# Side-chain swaps in a minibinder against a Facklamia single-strand binding protein

A phenylalanine sits on a helix of the target, a single-strand binding protein family protein from Facklamia, in the middle of the site considered here. Around it lie a strand and a second helix near the end of the chain. The binder was a helical miniprotein of 85 residues. All structures and changes in binding described here were computed, not measured.

Target sequence (possibly one domain of the protein): MSEKFQYKGQVSYQKIIKASDPTLVLFKLKLIDHPLNPTNLIGKEFTALIARKALTFMFEVIIGDYILIYGHFNAKNQFITEKYLIEKRMPRSYEKIIKQLPPHKNL

Starting binder: DIIEALLKLFDALESGDFGGVRSLLKSMSPRQRPFFAVFLRIFIQLFGDDPDFGPPPFSPASIRKLMRKLRRLVERMIRRRRRRR

A model of the two together, with the target as the first chain:
């Protein structure tokens, strides 16, 4: 029986792990102290996947944002995100993103 | 304007001209910079060979499909912003 769950946390990791068919993003939340979160998982990193609107997710959500996720566990016990809501946005800083660009011309 | 700047950004990223990318971002209005910087973060994951991001595991065909989706998504978002202003 596929039940739905909700978790709240701060995004600590995002990566596109499949580029197409479908685009798949893996992300992690550091779960905050909130009634929706299991007490034993508070402060730990929770791993989730998103395929539906994965690129929109990568565009709208950055590391440090606080989000609410809604979804289910698949047969492999992986959390599949169906919907998300950004509850607190961290400032978007292009300087931090530019620092992640390779400094070398060897590309 | 925004569309032209996006095309130049695609060209610079595909050629590995990160100096050109930085110059392009500096020339943008303060309102536009966070939008394009977030977009660049996606590209870094596709093309970067940085220990923080790892090597890109994707085929050229998969990357092309993803870039088409990104282009359409960005164009839609730009049109929505123009209607609200």
């Amino acid at each position: 029986m596929s039940e739905k769950f909700q978790y709240k946390g701060q995004v600590s990791y995002q990566k596109i792990i499949k580029a197409s068919d479908p685009t798949l993003v893996l992300f992690k939340l550091k779960l905050i102290d909130h009634p929706l979160n299991p007490t034993n998982l508070i402060g730990k990193e929770f791993t989730a996947l998103i395929a539906r609107k994965a690129l929109t997710f990568m565009f709208e959500v950055i590391i440090g944002d606080y989000i609410l996720i809604y979804g289910h566990f698949n047969a492999k016990n992986q959390f599949i995100t169906e919907k998300y809501l950004i509850e607190k946005r961290m400032p978007r800083s292009y300087e931090k993103i530019i620092k992640q660009l390779p400094p070398h011309k060897n590309l | 304007d925004i569309i032209e700047a996006l095309l130049k950004l695609f060209d610079a990223l595909e050629s590995g001209d990160f100096g050109g990318v930085r110059s392009l971002l500096k020339s943008m209005s303060p309102r536009q910079r966070p939008f394009f910087a977030v977009f660049l973060r996606i590209f870094i994951q596709l093309f970067g060979d940085d220990p923080d991001f790892g090597p890109p595991p994707f085929s050229p065909a998969s990357i092309r499909k993803l870039m088409r989706k990104l282009r359409r998504l960005v164009e839609r978002m730009i049109r929505r912003r123009r209607r609200r202003r």

Binder helix 3 lay against target M58, F59 and I97, helix 4 covered target L55, and the loop between them reached target residues I16 to A19. Every swap was made in the binder and compared with the running best, initially the starting sequence.

## S62D/L70E

With S62D/L70E, predicted affinity fell. In helix 4, S62 had grazed target A19 and S20, and L70 had packed against target L55. The design could not be placed reliably on the target. A carboxylate beside L55 was plausibly costly, but the swaps were not separated.

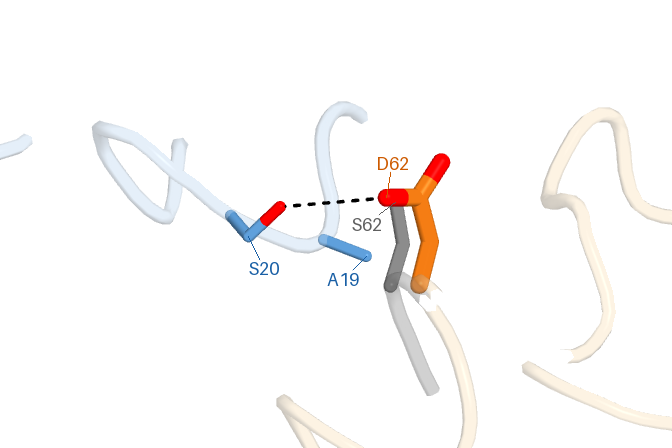
S62D near target A19 and S20, with the old side chain gray, the new one orange and target residues blue. The close-ups each come from a single predicted structure, whose polar contacts are dashed; the discussion ignores those that don't recur across predictions.

## F18M/V21I/A37V/R41K

The swaps F18M/V21I/A37V/R41K left predicted affinity about level and were not kept. In helix 2, M18 lost the contact with target P102, and I21 touched nothing consistently. In helix 3, V37 added target Y94 to its contact with I97, while K41 preserved the arginine's hydrogen bonds to target Q14 and the backbone of M58 and V61. Gains and losses may have cancelled.

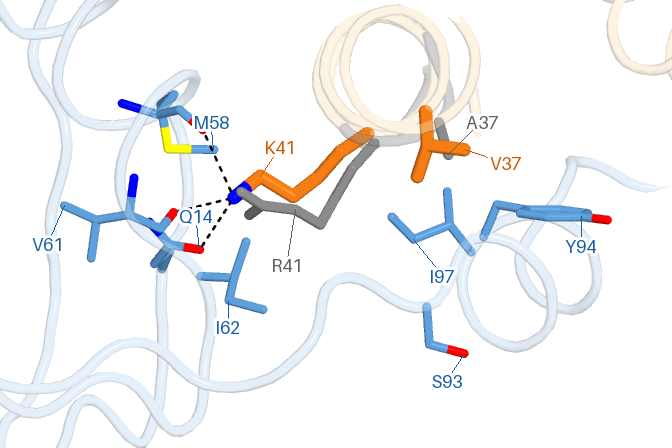
R41K and A37V with target Q14, M58, V61, I62, Y94 and I97.

## F58V

F58V lowered predicted affinity. This loop phenylalanine had lain across target I16, I17, K18 and A19. The valine design had no dependable modelled position, probably because a short, branched side chain could not cover the same stretch.

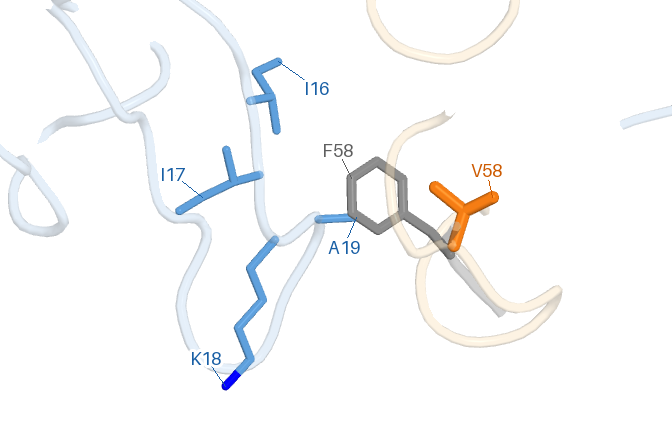
F58V beside target I16, I17, K18 and A19.

## S62I/L66F

Predicted affinity fell with S62I/L66F. Both swaps added bulk to helix 4, where S62 had brushed target A19 and S20 and L66 had packed against target A19 and L55. Crowding was possible, but the modelled complex was too uncertain to implicate either swap.

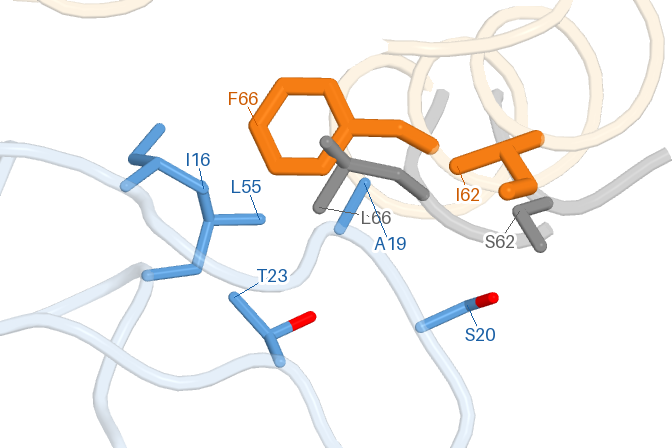
L66F and S62I with target I16, A19, S20, T23 and L55.

## A37M/V38D/I44L/F47R

A37M/V38D/I44L/F47R, all in helix 3, raised predicted affinity and became the running best. Where alanine had reached only target I97, the long, flexible M37 packed against Y94, I97 and I98. D38 stayed against target F59, L44 touched target Q100 and L101 more lightly than before, and R47 made no lasting contact.

Binder R41 also shifted, giving up hydrogen bonds to target Q14 and V61 and gaining one to the F59 backbone. Fuller nonpolar coverage by M37 was a reasonable explanation for the rise, though no swap was tested alone.

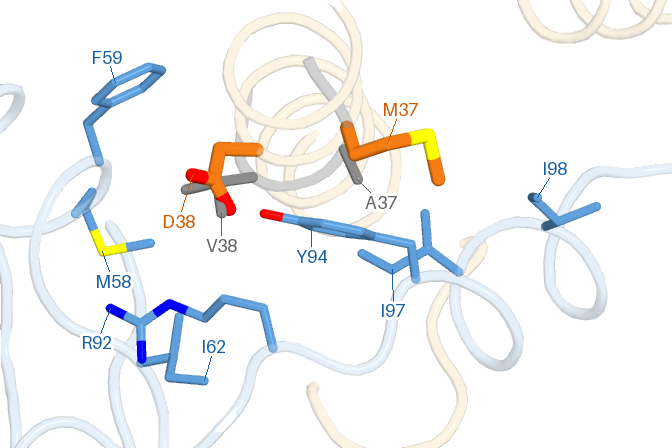
A37M and V38D with target M58, F59, Y94, I97 and I98.

## R41K

Made on its own, R41K lowered predicted affinity. The arginine had hydrogen-bonded to the backbone of target M58 and F59 while packing against target I62 and I97; the lysine design found no reliable placement. Lysine keeps the charge but lacks the broad guanidinium group, which may have mattered more in this arrangement than in the starting one, where lysine was tolerated alongside other swaps.

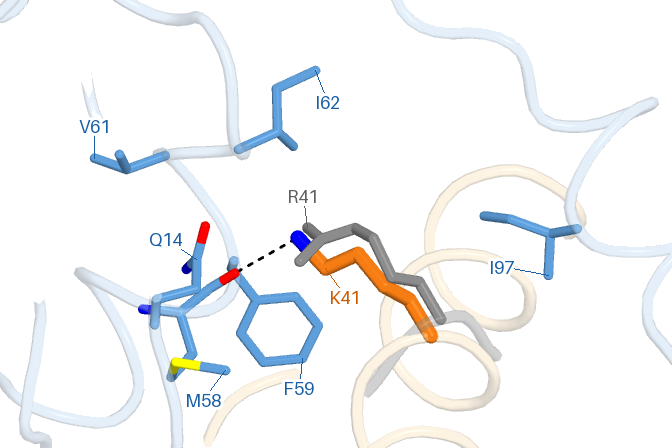
R41K among target Q14, M58, F59, V61, I62 and I97.

## R41I/D52S

Predicted affinity dropped sharply with R41I/D52S, and the binding mode became uncertain. An isoleucine side chain cannot donate the hydrogen bonds that R41 had made to the target backbone. Loop residue D52 had only skimmed target Q100, so position 41 was the likelier cause.

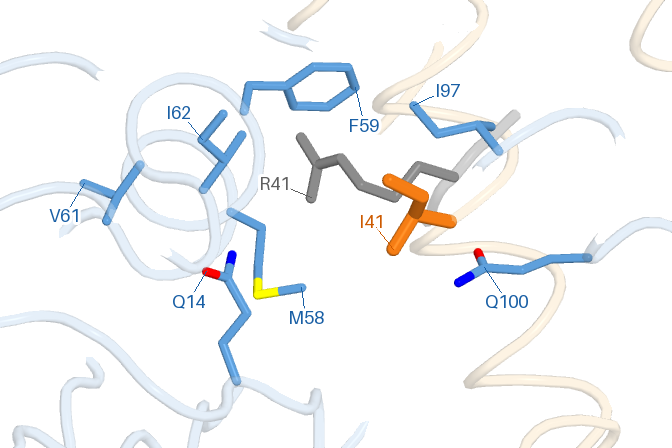
R41I with target M58, F59, I62, I97 and Q100.

## L66F

L66F by itself reduced predicted affinity. The ring kept leucine's contacts with target A19 and L55 and added I16 and T23, and salt bridges formed from binder D50 and K65 to target K15 and D21, respectively. However, binder L40 lost target L101, and R41 lost its hydrogen bond to the target F59 backbone. The larger side chain may have gained local contacts by unseating helix 3.

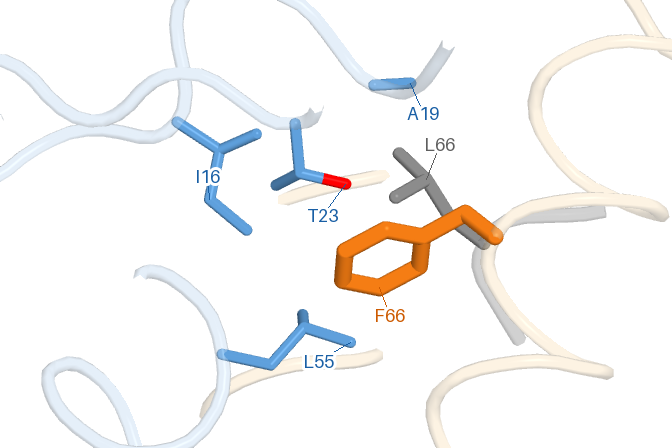
L66F with target I16, A19, T23 and L55.

## L40F

With L40F, predicted affinity fell. Phenylalanine at this helix 3 position packed against target I97 and L101, just as leucine had, while the neighbouring R41 lost contact with I97. The ring may have disturbed the arginine without reaching any new partner.

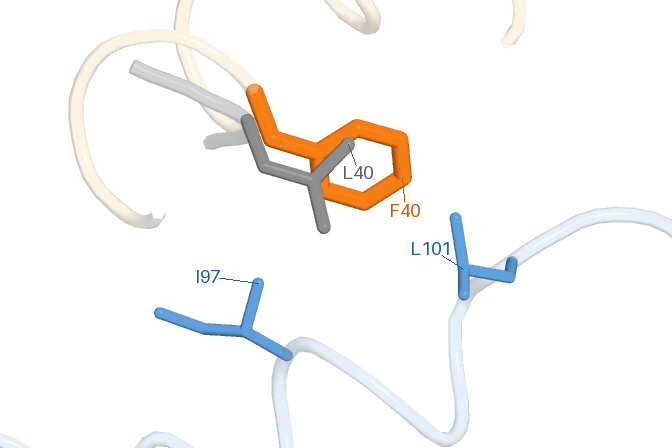
L40F against target I97 and L101.

## S62Y

The swap S62Y brought a fall in predicted affinity. Serine had made only glancing contact with target A19. Tyrosine may have been too large for this edge of the interface, but no trustworthy complex emerged to show it.

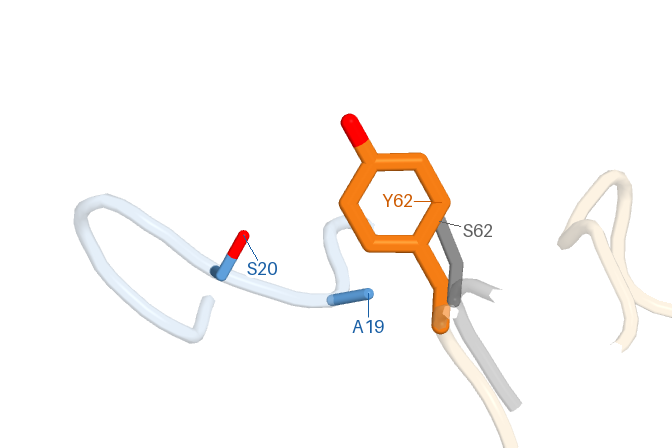
S62Y near target A19 and S20.

## R41I

R41I alone caused a steep fall in predicted affinity, leaving no convincing placement. The earlier loss therefore did not require D52S. Although R41 packed against nonpolar target I62 and I97, a purely hydrophobic replacement was evidently inadequate, probably because the backbone carbonyls of target M58 and F59 needed a hydrogen-bond donor.

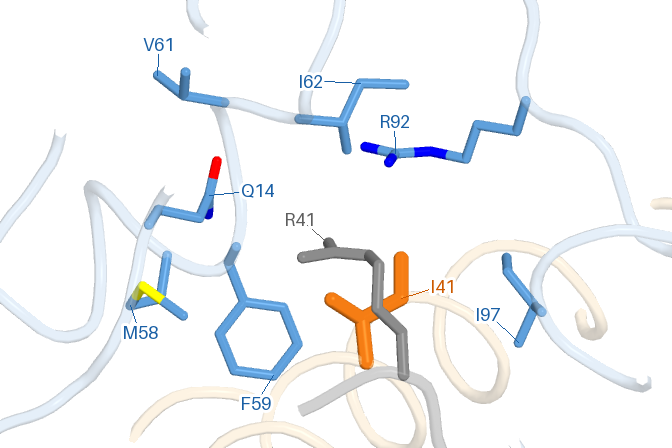
R41I among target M58, F59, V61, I62, R92 and I97.

## D49Q

Predicted affinity rose with D49Q, which joined the running best. Both residues at this loop position merely brushed target Q100 and P102. Elsewhere, binder L44 gained packing on target I97 and binder F53 on target Y13, while L40 loosened from target I97 and L101. These contacts did not clearly explain the rise.

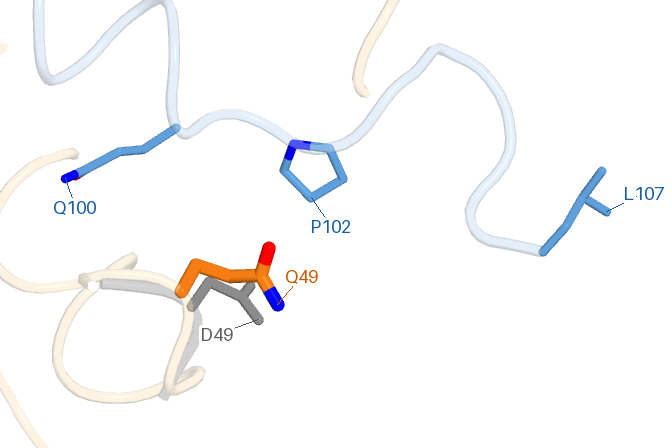
D49Q near target Q100, P102 and L107.

## L25I/D38E/L40M/I42E

L25I/D38E/L40M/I42E lowered predicted affinity greatly, and the binder could not be positioned with confidence. L25 and L40 had lightly touched target L101, D38 had lain against target F59, and I42 had packed against target M58 and F59. I42E was the most drastic change, putting a charge against nonpolar side chains, but its share of the loss was not isolated.

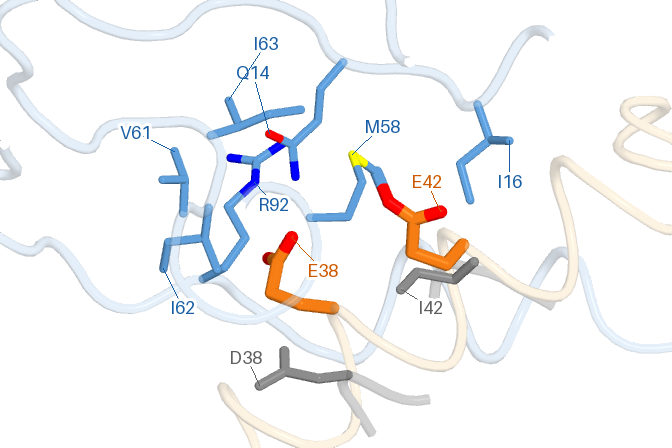
D38E and I42E with target Q14, I16, M58, V61, I62 and R92.

## I42V/L73T

The pair I42V/L73T increased predicted affinity and was carried forward. V42 kept target M58 but no longer reached F59, and T73 in helix 4 retained leucine's contacts with target L55 and T56. Binder L40 regained target I97 and L101, and binder K69 formed a hydrogen bond to target T23, although L44 and F53 lost some packing. The smaller side chains may together have let the helices settle more favorably.

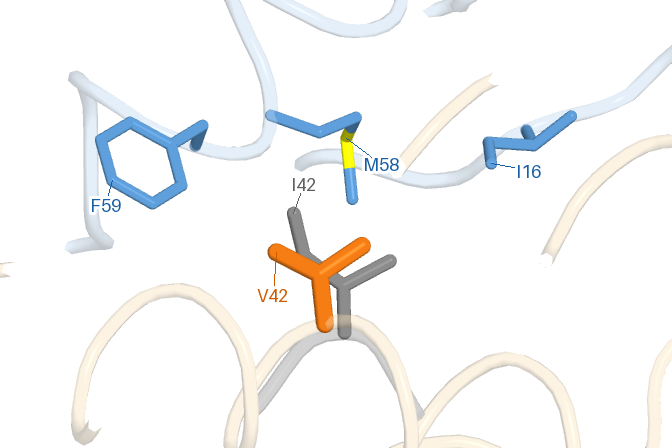
I42V with target I16, M58 and F59.

## S62I/L70F

With S62I/L70F, predicted affinity rose, and this design became the running best. L70 had by then only grazed target L55, whereas F70 packed against both L55 and F59. Binder I62, like serine, hardly touched target A19. The contacts pointed to the ring filling a nonpolar gap, though the swaps were not separated. S62I was at least tolerable here, so its earlier pairing with L66F had not ruled it out.

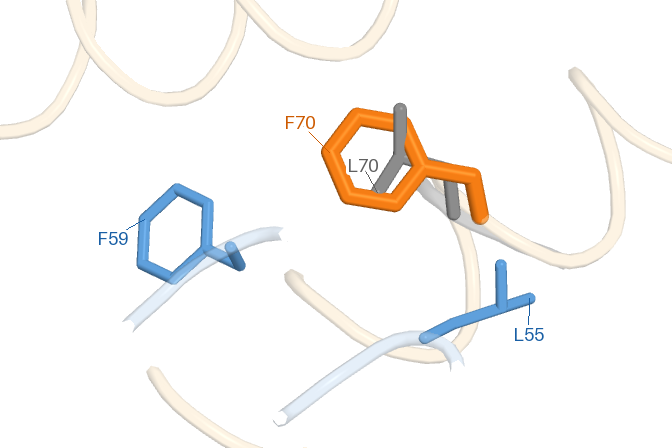
L70F against target L55 and F59.

## G19D/P34R

Predicted affinity was essentially unchanged by G19D/P34R, and the running best stood. D19 in helix 2 gained a hydrogen bond and packing with target H104. In helix 3, R34 lost the packing and backbone hydrogen bond that proline had made with target Y94, and binder R22 lost its hydrogen bond to the target L101 backbone. One set of contacts seemed to have been traded for another.

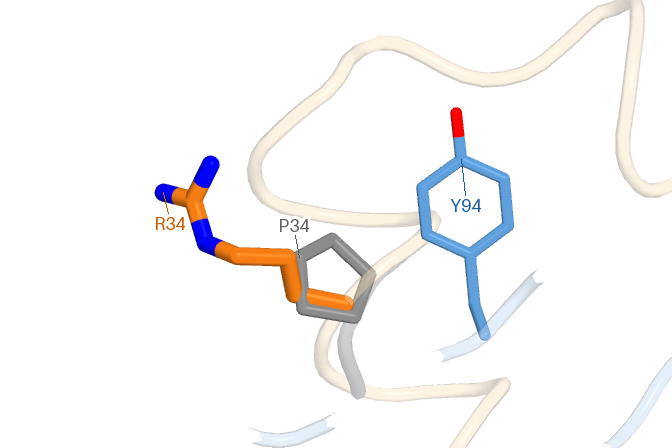
P34R beside target Y94.

## G16V/R41E/D50E/F70G

G16V/R41E/D50E/F70G produced a large fall in predicted affinity, with no reliable complex. Loop residues G16 and D50 had only skimmed target K105 and Q100, respectively. R41E, however, replaced a donor to the target M58 and F59 backbone with a negative charge, and F70G removed the ring from target L55 and F59. Either could plausibly have been damaging.

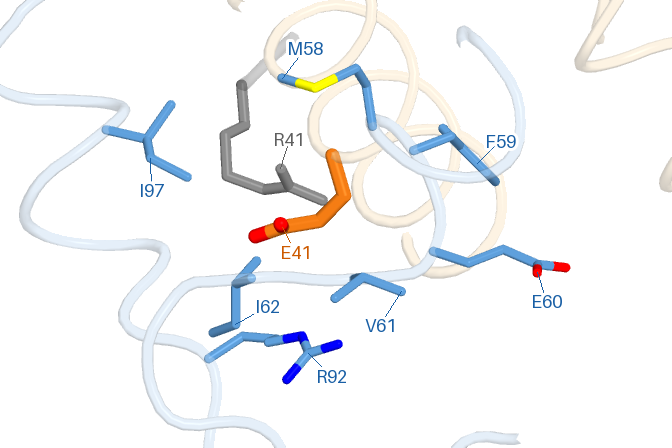
R41E, with the variant laid onto the earlier design's pose, among target M58, F59, E60, V61, I62, R92 and I97.

## A37M/V38D/I42V/I44L/F47R/D49Q/S62I/L70F/L73T

The best design overall combined these swaps. Its predicted affinity was far above that of the starting binder, and its interface was modelled with confidence.

Final binder: DIIEALLKLFDALESGDFGGVRSLLKSMSPRQRPFFMDFLRVFLQLRGQDPDFGPPPFSPAIIRKLMRKFRRTVERMIRRRRRRR

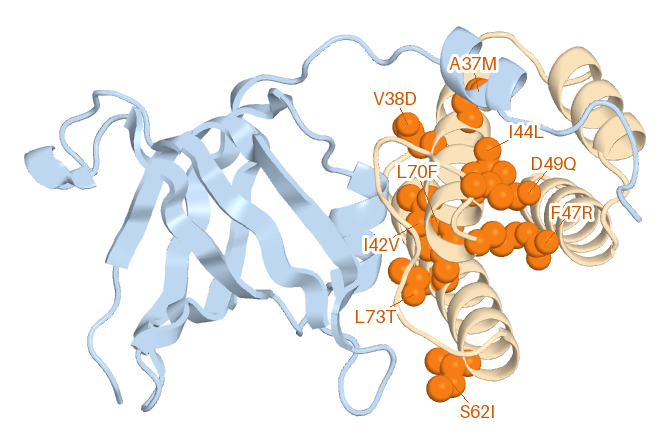
The final complex, with the target pale blue, the binder pale orange and side chains that differ from the start as orange spheres.

## What the target wants from a binder

The predictions favored arginine at binder position 41, donating hydrogen bonds to the backbone of target M58 and F59. Isoleucine there was very costly, and lysine was at best tolerated.

Around this anchor, they favored nonpolar side chains of fitting size: F58 across target I16 to A19, L66 against target I16 and L55, and L40 against target I97 and L101. M37 on target Y94, I97 and I98, F70 on target L55 and F59, and the smaller V42 and T73 also belonged to the best design, though each arrived with other swaps. Glutamine was preferred to aspartate at position 49, for reasons that remained unclear.

The predictions disfavored shrinking F58 to valine, placing aromatic rings at 40, 62 or 66, and combinations that put glutamate at 41, 42 or 70. Extra contacts did not guarantee higher predicted affinity, particularly when they came with a disturbance of R41.